# Fitting a minibinder to a bacterial tyrosine phosphatase

Charged side chains are comfortable in water, so a binder that covers them must offer something in return. That is the problem at this site on a protein-tyrosine-phosphatase from Pseudomonadota, where an acidic loop, several basic residues and a tryptophan all present different chemistry.

The target sequence: MKRRHTLNTLALLCCVGIQCATSAFADEPKKVAFVDTGNTGRSVMAEAIAGQLIAQRHAHIAVISRAVDEDPYDEKPEENGVILMKRRGIDTSAHRSVQLNANDIKHSDVILTMTDKHKEKVLALYPSAAGKVFTLAEYASGKHVDVPDAWGKPIDFYESVTTQLDTYIPAALDKVATAAPAKQ

The starting minibinder, 71 residues long: VKTEEEKKEEFLREFEKQFDDADTFEYAVEAVGGEDAAFELYKAFIEANGEDPNTYQRFAQFLRRLLKAMQ

In silico complex, binder last:
């Protein structure tokens, strides 16, 4: 025998549960893509550093990293980068390189390249990225400075690269967090 | 018809474009034994793999893998 009060209580719980779930799914994070040549060095470190800051700030931002010229026969992160990220408590050893694709362009709110050369390559591959692709330094601070390639260089050079990333990434995340949605 | 020297000059010019900066390009070239050695390796690479619009990119990727294996 069903009671009226029991039915009303169940309906109220269902409504509250449904409302909470729809609110959580309706508010998508801002999406940032870090881009370099191979997605084994600079962009992997940038994603790791940004991800740690996002977690610390509880920011509503999602990050990925991608290559403009991915090598399917050499997908693993550069050893010196793995070492430096591990010193920060970040394990990047499971990372495998991913080629930048049309879905990444469509779904990213901003694309941050390590160099002007990377920015030009992104625009050549995907002209529709115009208006959302910047170098990291340009986006963070308006400076025309490249983050240099550390490949083949000693770990001290990789450390200087992470120092540059530490300079620009916090400001870039602040800008993304307060930016209006890109016009469509 | 291009001379061997003209082919080498074209190779070095196009191969350098596959690197972000001159320092990284110079490192790669010196690691395989210099410009002449890099060009000979490139000629062997295209003999084995053929040419296409991405040949210089594929060679730069091959060279990076080769240098990693030599460590």
């Amino acid at each position: 025998m069903k009671r009226r009060h029991t039915l009303n209580t169940l309906a109220l719980l269902c409504c509250v549960g449904i409302q909470c779930a729809t609110s959580a799914f309706a508010d998508e994070p801002k999406k940032v893509a870090f881009v370099d040549t191979g997605n084994t060095g600079r962009s992997v470190m940038a994603e790791a550093i940004a991800g740690q800051l996002i977690a610390q700030r509880h920011a509503h931002i999602a990050v990925i990293s991608r290559a403009v010229d991915e090598d399917p026969y050499d997908e693993k992160p550069e050893e010196n980068g793995v070492i430096l990220m591990k010193r920060r408590g970040i394990d990047t050893s499971a990372h495998r390189s991913v080629q930048l694709n049309a879905n990444d362009i469509k779904h990213s709110d901003v694309i941050l390249t390590m160099t002007d050369k990377h920015k030009e390559k992104v625009l050549a591959l995907y002209p529709s990225a115009a208006g959302k692709v910047f170098t990291l330094a340009e986006y963070a601070s308006g400076k025309h400075v490249d983050v240099p390639d550390a490949w083949g260089k000693p770990i001290d050079f990789y450390e200087s690269v992470t120092t540059q990333l530490d300079t620009y990434i916090p400001a870039a995340l602040d800008k993304v967090a307060t930016a209006a949605p890109a016009k469509q | 018809v291009k001379t061997e020297e003209e082919k080498k000059e074209e190779f070095l010019r196009e191969f350098e474009k596959q690197f972000d900066d001159a320092d990284t390009f110079e490192y790669a070239v010196e690691a395989v034994g210099g410009e002449d050695a890099a060009f000979e390796l490139y000629k062997a690479f295209i003999e084995a793999n053929g040419e296409d619009p991405n040949t210089y990119q594929r060679f730069a990727q091959f060279l990076r893998r080769l240098l990693k294996a030599m460590q």

All structures and binding effects here are model predictions, and experiments might disagree. Each variant is built on the running best and compared with it.

## D20M

Binder Asp20, in a loop, hydrogen-bonds to the target's Thr37 and His118 and forms a salt bridge with Arg42, while lying against the like-charged Asp149. The D20M variant is predicted to bind far worse. Its placement on the target is uncertain, but methionine cannot reproduce those polar contacts, and in this sequence apparently nothing compensates. The starting design stays.

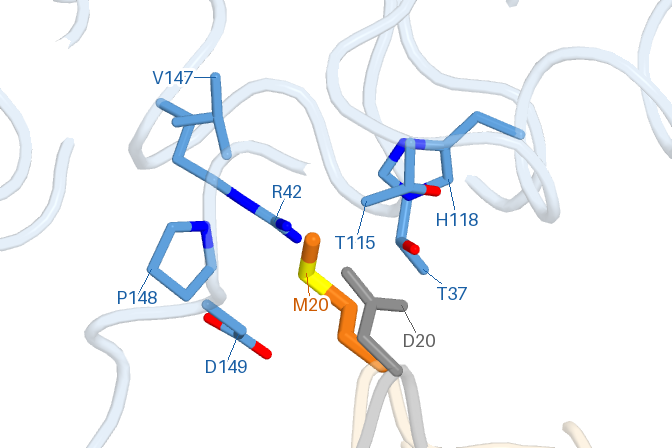
D20M overlaid on the earlier pose, with the old side chain gray, the new one orange, and target residues including Thr37, Arg42 and His118 blue. Each close-up shows one of several predicted models, with close polar atoms joined by dashes; the text goes by what most predictions agree on, which may be fewer bonds.

## F19Q + D21K

In the same binder loop, the Phe19 backbone hydrogen-bonds to target Lys117, and Asp21 grazes target Pro148, Asp149 and Lys153. The predicted call on this pair is sharply reduced binding. No reliable complex emerges, leaving it unclear which substitution does the damage, and both are dropped.

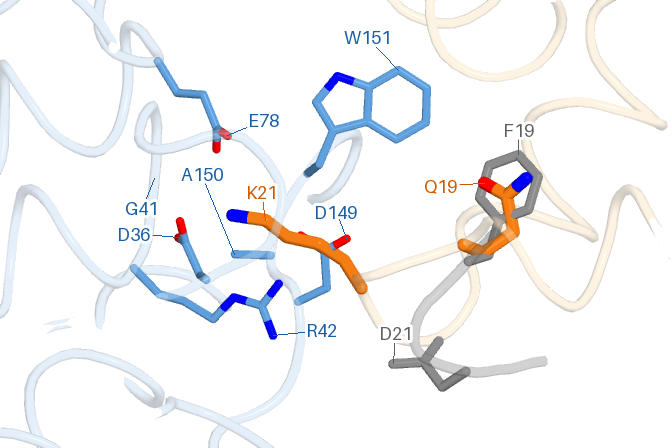
F19Q + D21K overlaid on the earlier pose, with target residues including Arg42, Asp149 and Trp151.

## D21Y + R64L

The binder's lightly engaged Asp21 becomes tyrosine, while Arg64, which lies against target Trp151 from helix 4, becomes leucine. With these substitutions, modelled binding appears greatly diminished. There is no trustworthy pose to inspect. Leucine may miss arginine's ability to stack on an aromatic ring, though the tyrosine could equally be responsible.

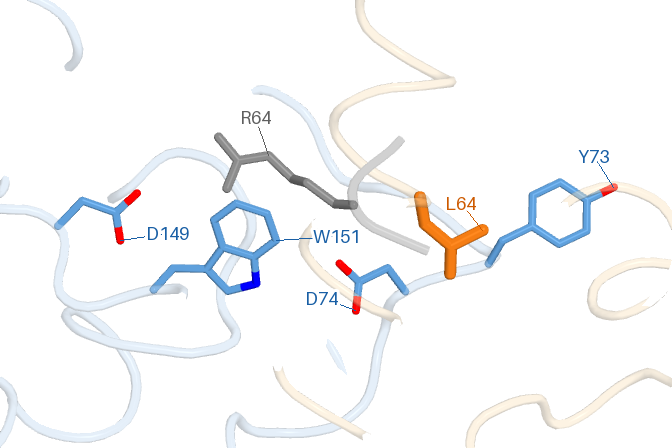
R64L with target Tyr73, Asp74, Asp149 and Trp151.

## K17A + L67Y

Lys17 in binder helix 1 only brushes target Lys117, while Leu67 in helix 4 rests on target Trp151. When you put K17A + L67Y into the binder, predicted affinity falls steeply. The pose is unresolved. Tyrosine might crowd the tryptophan, but the two effects cannot be separated.

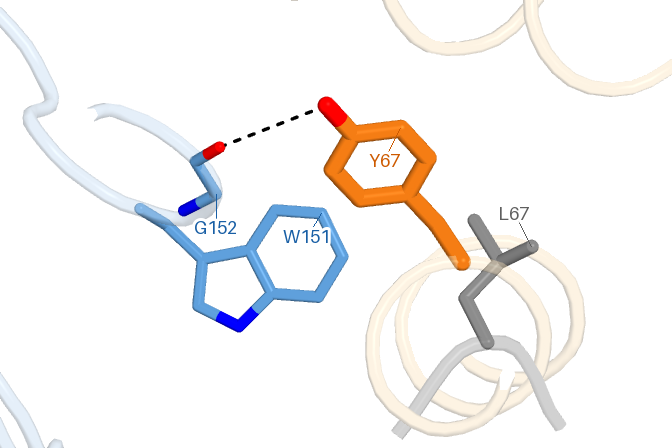
L67Y with target Trp151 and Gly152.

## R65F

From binder helix 4, Arg65 touches the target's Asp71, Tyr73 and Asp74, forming a salt bridge with Asp71. The R65F variant is expected to bind much worse. It finds no dependable position, plausibly because a neutral ring cannot replace a positive charge beside an acidic loop.

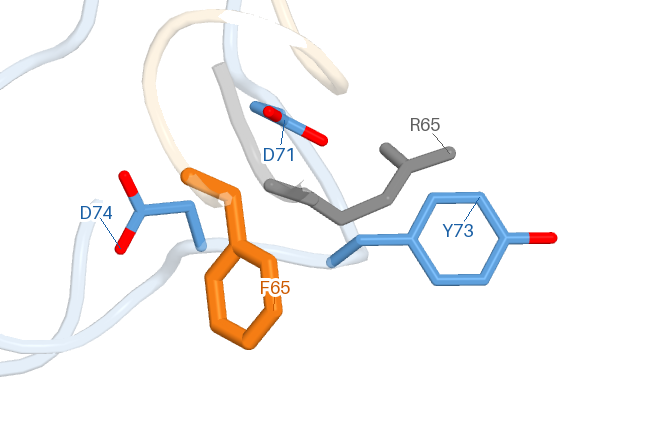
R65F with target Asp71, Tyr73 and Asp74.

## D21H + T24I

This variant changes the binder's peripheral Asp21 along with Thr24, a helix 2 residue touching target Trp151. The computed verdict is a large loss of binding. Without a credible complex, the contacts offer no explanation. The starting design remains the running best.

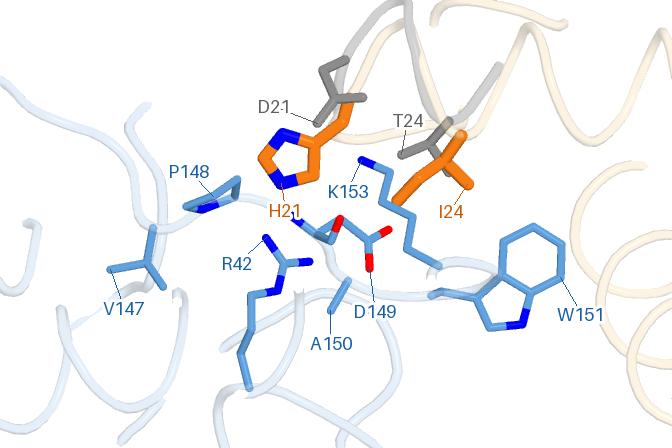
D21H + T24I overlaid on the earlier pose, with target residues including Arg42, Asp149 and Trp151.

## Q61H + L67I

In binder helix 4, Gln61 hydrogen-bonds to the backbone of target Asp69 and Glu70 and touches Asp71, while Leu67 meets target Trp151. In the presence of Q61H + L67I, predicted binding appears enhanced, making this the running best.

His61 hydrogen-bonds to target Asp69 and nestles against it and Asp71. Binder Gln57 also gains a hydrogen bond to that Asp69, whereas Ile67 only skims the tryptophan. A better fit to the acidic loop may explain the gain, although neither substitution is tested alone.

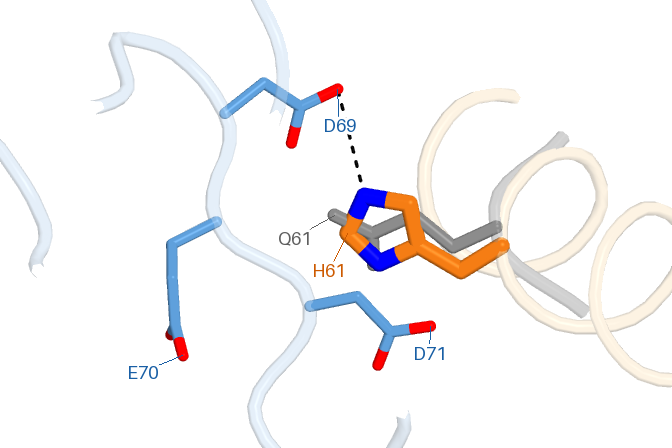
Q61H with target Asp69, Glu70 and Asp71.

## F19R + Q57Y

Binder Phe19 contacts target Lys117 through its backbone, and Gln57, in helix 4, now hydrogen-bonds to target Asp69. Put both substitutions in, and computed affinity drops a long way. No clear binding mode remains. Tyrosine may not fit where glutamine does, or the binder loop may depend on phenylalanine for its shape.

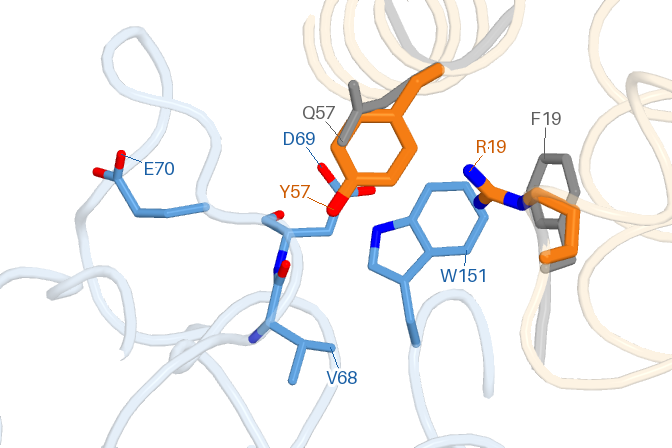
F19R + Q57Y overlaid on the earlier pose, with target Val68, Asp69, Glu70 and Trp151.

## K17A + H61R

In the running best, Lys17 makes a backbone hydrogen bond to target Lys117, and His61 engages target Asp69 and Asp71. The K17A + H61R variant is predicted to bind worse. Ala17 scarcely reaches the target lysine. Arg61 forms a salt bridge with target Asp69, hydrogen-bonds to the Glu70 backbone and still touches Asp71. Either change could account for the loss.

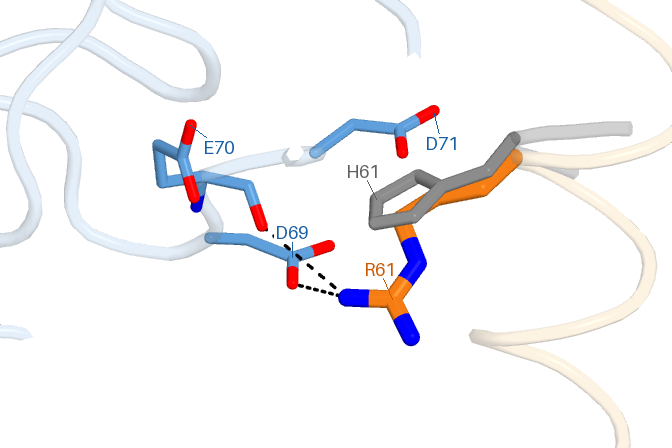
H61R, from the paired variant, with target Asp69, Glu70 and Asp71.

## H61R

Here binder His61, with its hydrogen bond to target Asp69, is replaced alone. The predicted call is reduced binding, so histidine stays.

Arg61 makes the same contacts as in the pair, and binder Ile67 settles onto target Trp151. However, binder Lys17 loses its backbone hydrogen bond to target Lys117. The longer arginine may shift how the binder sits, costing more than its salt bridge earns.

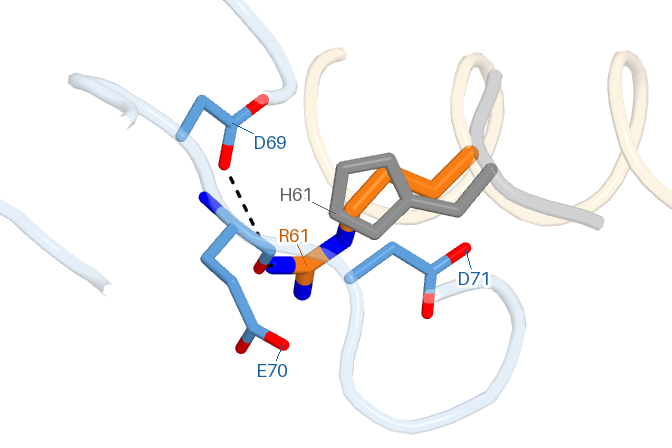
H61R with target Asp69, Glu70 and Asp71.

## Y27E + K68I

Tyr27 in binder helix 2 lies against target Trp151 and Gly152, while Lys68 in helix 4 forms a salt bridge with target Asp74. With Y27E + K68I present, modelled binding appears severely weakened. The new contacts cannot be assigned, but losing aromatic packing, a charge pair or both is a likely cause.

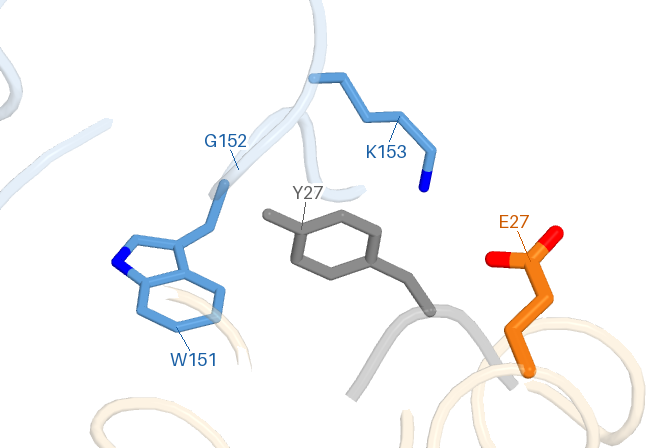
Y27E with target Trp151, Gly152 and Lys153.

## K17D

Binder Lys17 hydrogen-bonds through its backbone to target Lys117, another positively charged residue. When you put K17D into the binder, predicted affinity rises, and this becomes the running best.

Asp17 keeps the backbone bond and adds a salt bridge to the same lysine, while binder Ile67 gains packing against target Trp151. Turning a like charge into an opposite one probably explains the benefit.

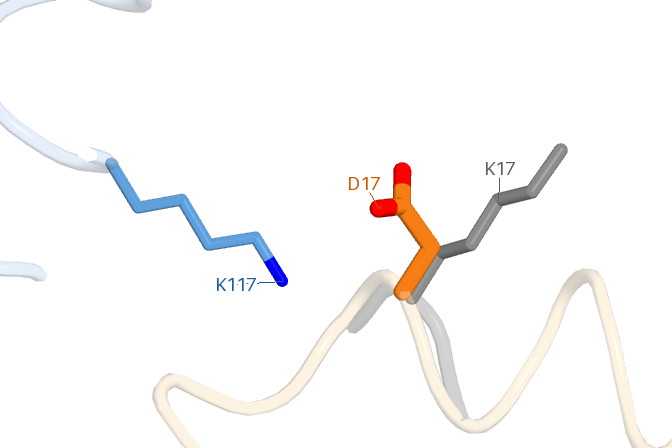
K17D with target Lys117.

## D20M + A60S

Binder Asp20 still bonds to the target's Thr37, Arg42 and His118, close to Asp149. Ala60, in binder helix 4, has no lasting target contact. The D20M + A60S variant is predicted to bind better, and both substitutions are carried forward.

Met20 lies against the target's Lys117, His118 and Lys121, while binder Asp21 takes over the Arg42 salt bridge and the place beside Asp149. Ser60 just grazes target Asp69, and binder Asp17 loses its backbone hydrogen bond. The loop seems to gain packing while keeping the target arginine paired. Since D20M fares so badly in the starting design, this arrangement presumably depends on one or more of the other substitutions.

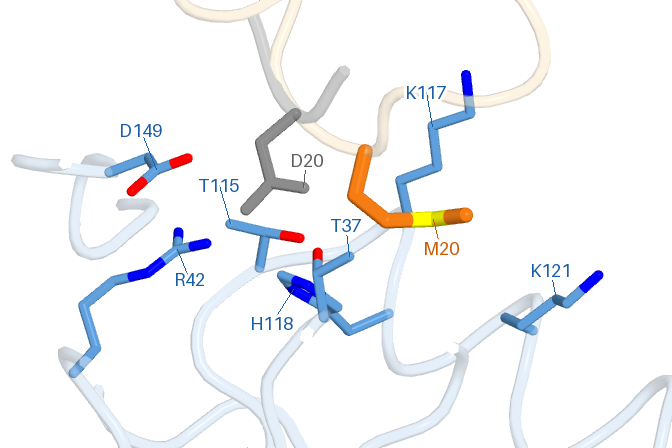
D20M with target residues including Arg42, Lys117, His118 and Lys121.

## A31S

Ala31 in binder helix 2 makes no persistent contact with the target. The computed verdict on A31S is essentially unchanged binding. Serine finds no steady partner either, which probably explains the indifference, and the running best keeps alanine.

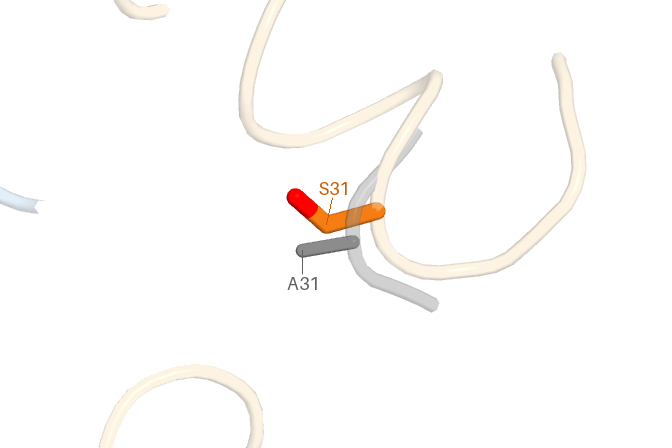
A31S, with no target residue near enough to draw.

## M20D

This reversion replaces binder Met20, which rests on target Lys117, His118 and Lys121, while retaining Ser60. In the presence of M20D, predicted binding appears diminished.

Asp20 recovers its bonds to target Thr37, Arg42 and His118, and binder Asp17 regains its backbone bond, but binder Asp21 lets go of target Arg42 and Asp149. The comparison suggests that methionine itself helps in this background, and it stays.

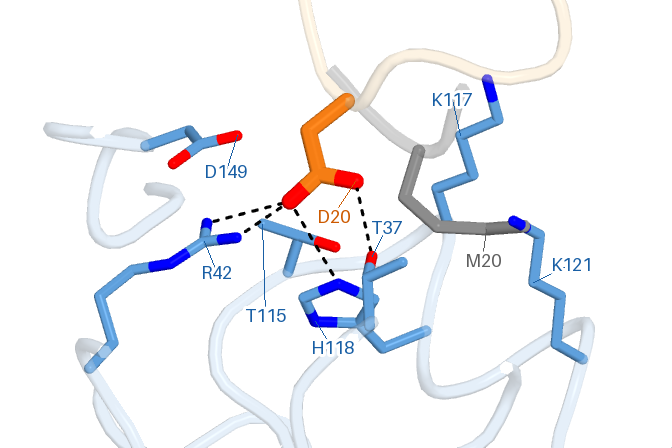
M20D with target residues including Thr37, Arg42, His118 and Asp149.

## M20E

Binder Met20, set against the same target lysines and histidine, now becomes glutamate. Put M20E in, and predicted affinity falls sharply.

Glu20 bonds to target Thr37, Arg42 and His118, and binder Asp21 again loses its salt bridge. Binder Asp17 recovers its backbone bond, and binder Ala28 meets target Trp151. The longer acid may sit awkwardly against target Asp149, but the contacts do not explain why it fares so much worse than aspartate.

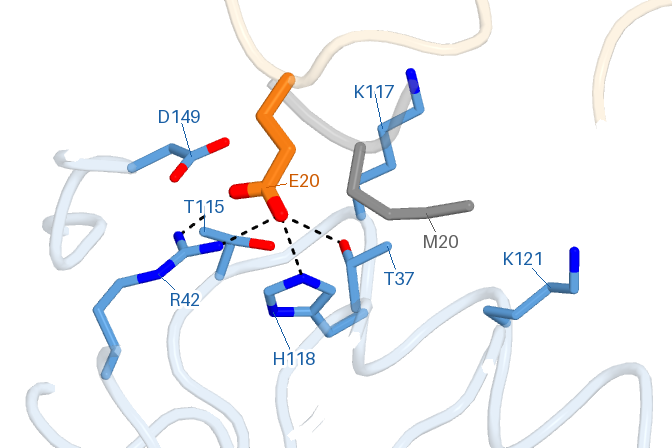
M20E with target residues including Thr37, Arg42, His118 and Asp149.

## K17D + D20M + A60S + Q61H + L67I

The best design overall carries these five substitutions. It is predicted to bind far better than the start, with a confidently modelled interface.

Its sequence: VKTEEEKKEEFLREFEDQFMDADTFEYAVEAVGGEDAAFELYKAFIEANGEDPNTYQRFSHFLRRLIKAMQ

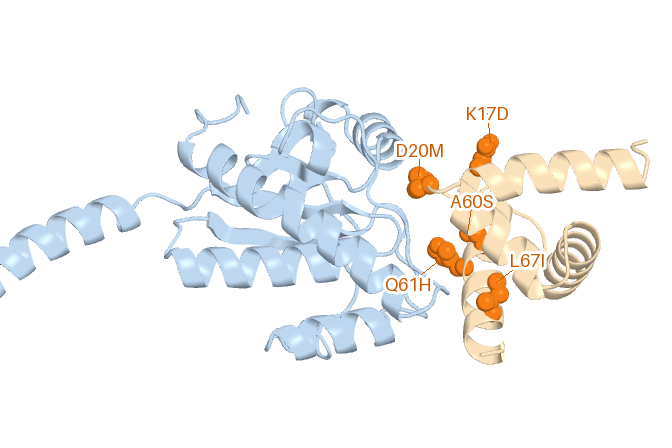
The whole final complex, with the target pale blue, the binder pale orange and the substituted side chains as orange spheres.

## What this target wants

Along the target's acidic loop, the predictions favor hydrogen bonding to Asp69 from binder Gln57 and His61, with positive charges at binder positions 65 and 68 pairing with target Asp71 and Asp74. Around target Trp151, they favor packing from binder Thr24, Tyr27, Arg64 and Ile67. The threonine also hydrogen-bonds to target Asp149, and the tyrosine to the Gly152 backbone. Much of this evidence comes from paired substitutions, so individual roles remain tentative.

At the basic patch, the favored binder has an acid at position 17 for target Lys117 and another at 21 for target Arg42. Between them, binder Phe19 supplies a backbone hydrogen bond and Met20 a flexible, nonpolar side chain.

The predictions argue against phenylalanine at binder position 65, arginine at 61, and an acid at 20 once the other substitutions are in place. They also warn against introducing Met20 in isolation, since it is favored here only where binder Asp21 takes over the pairing with target Arg42.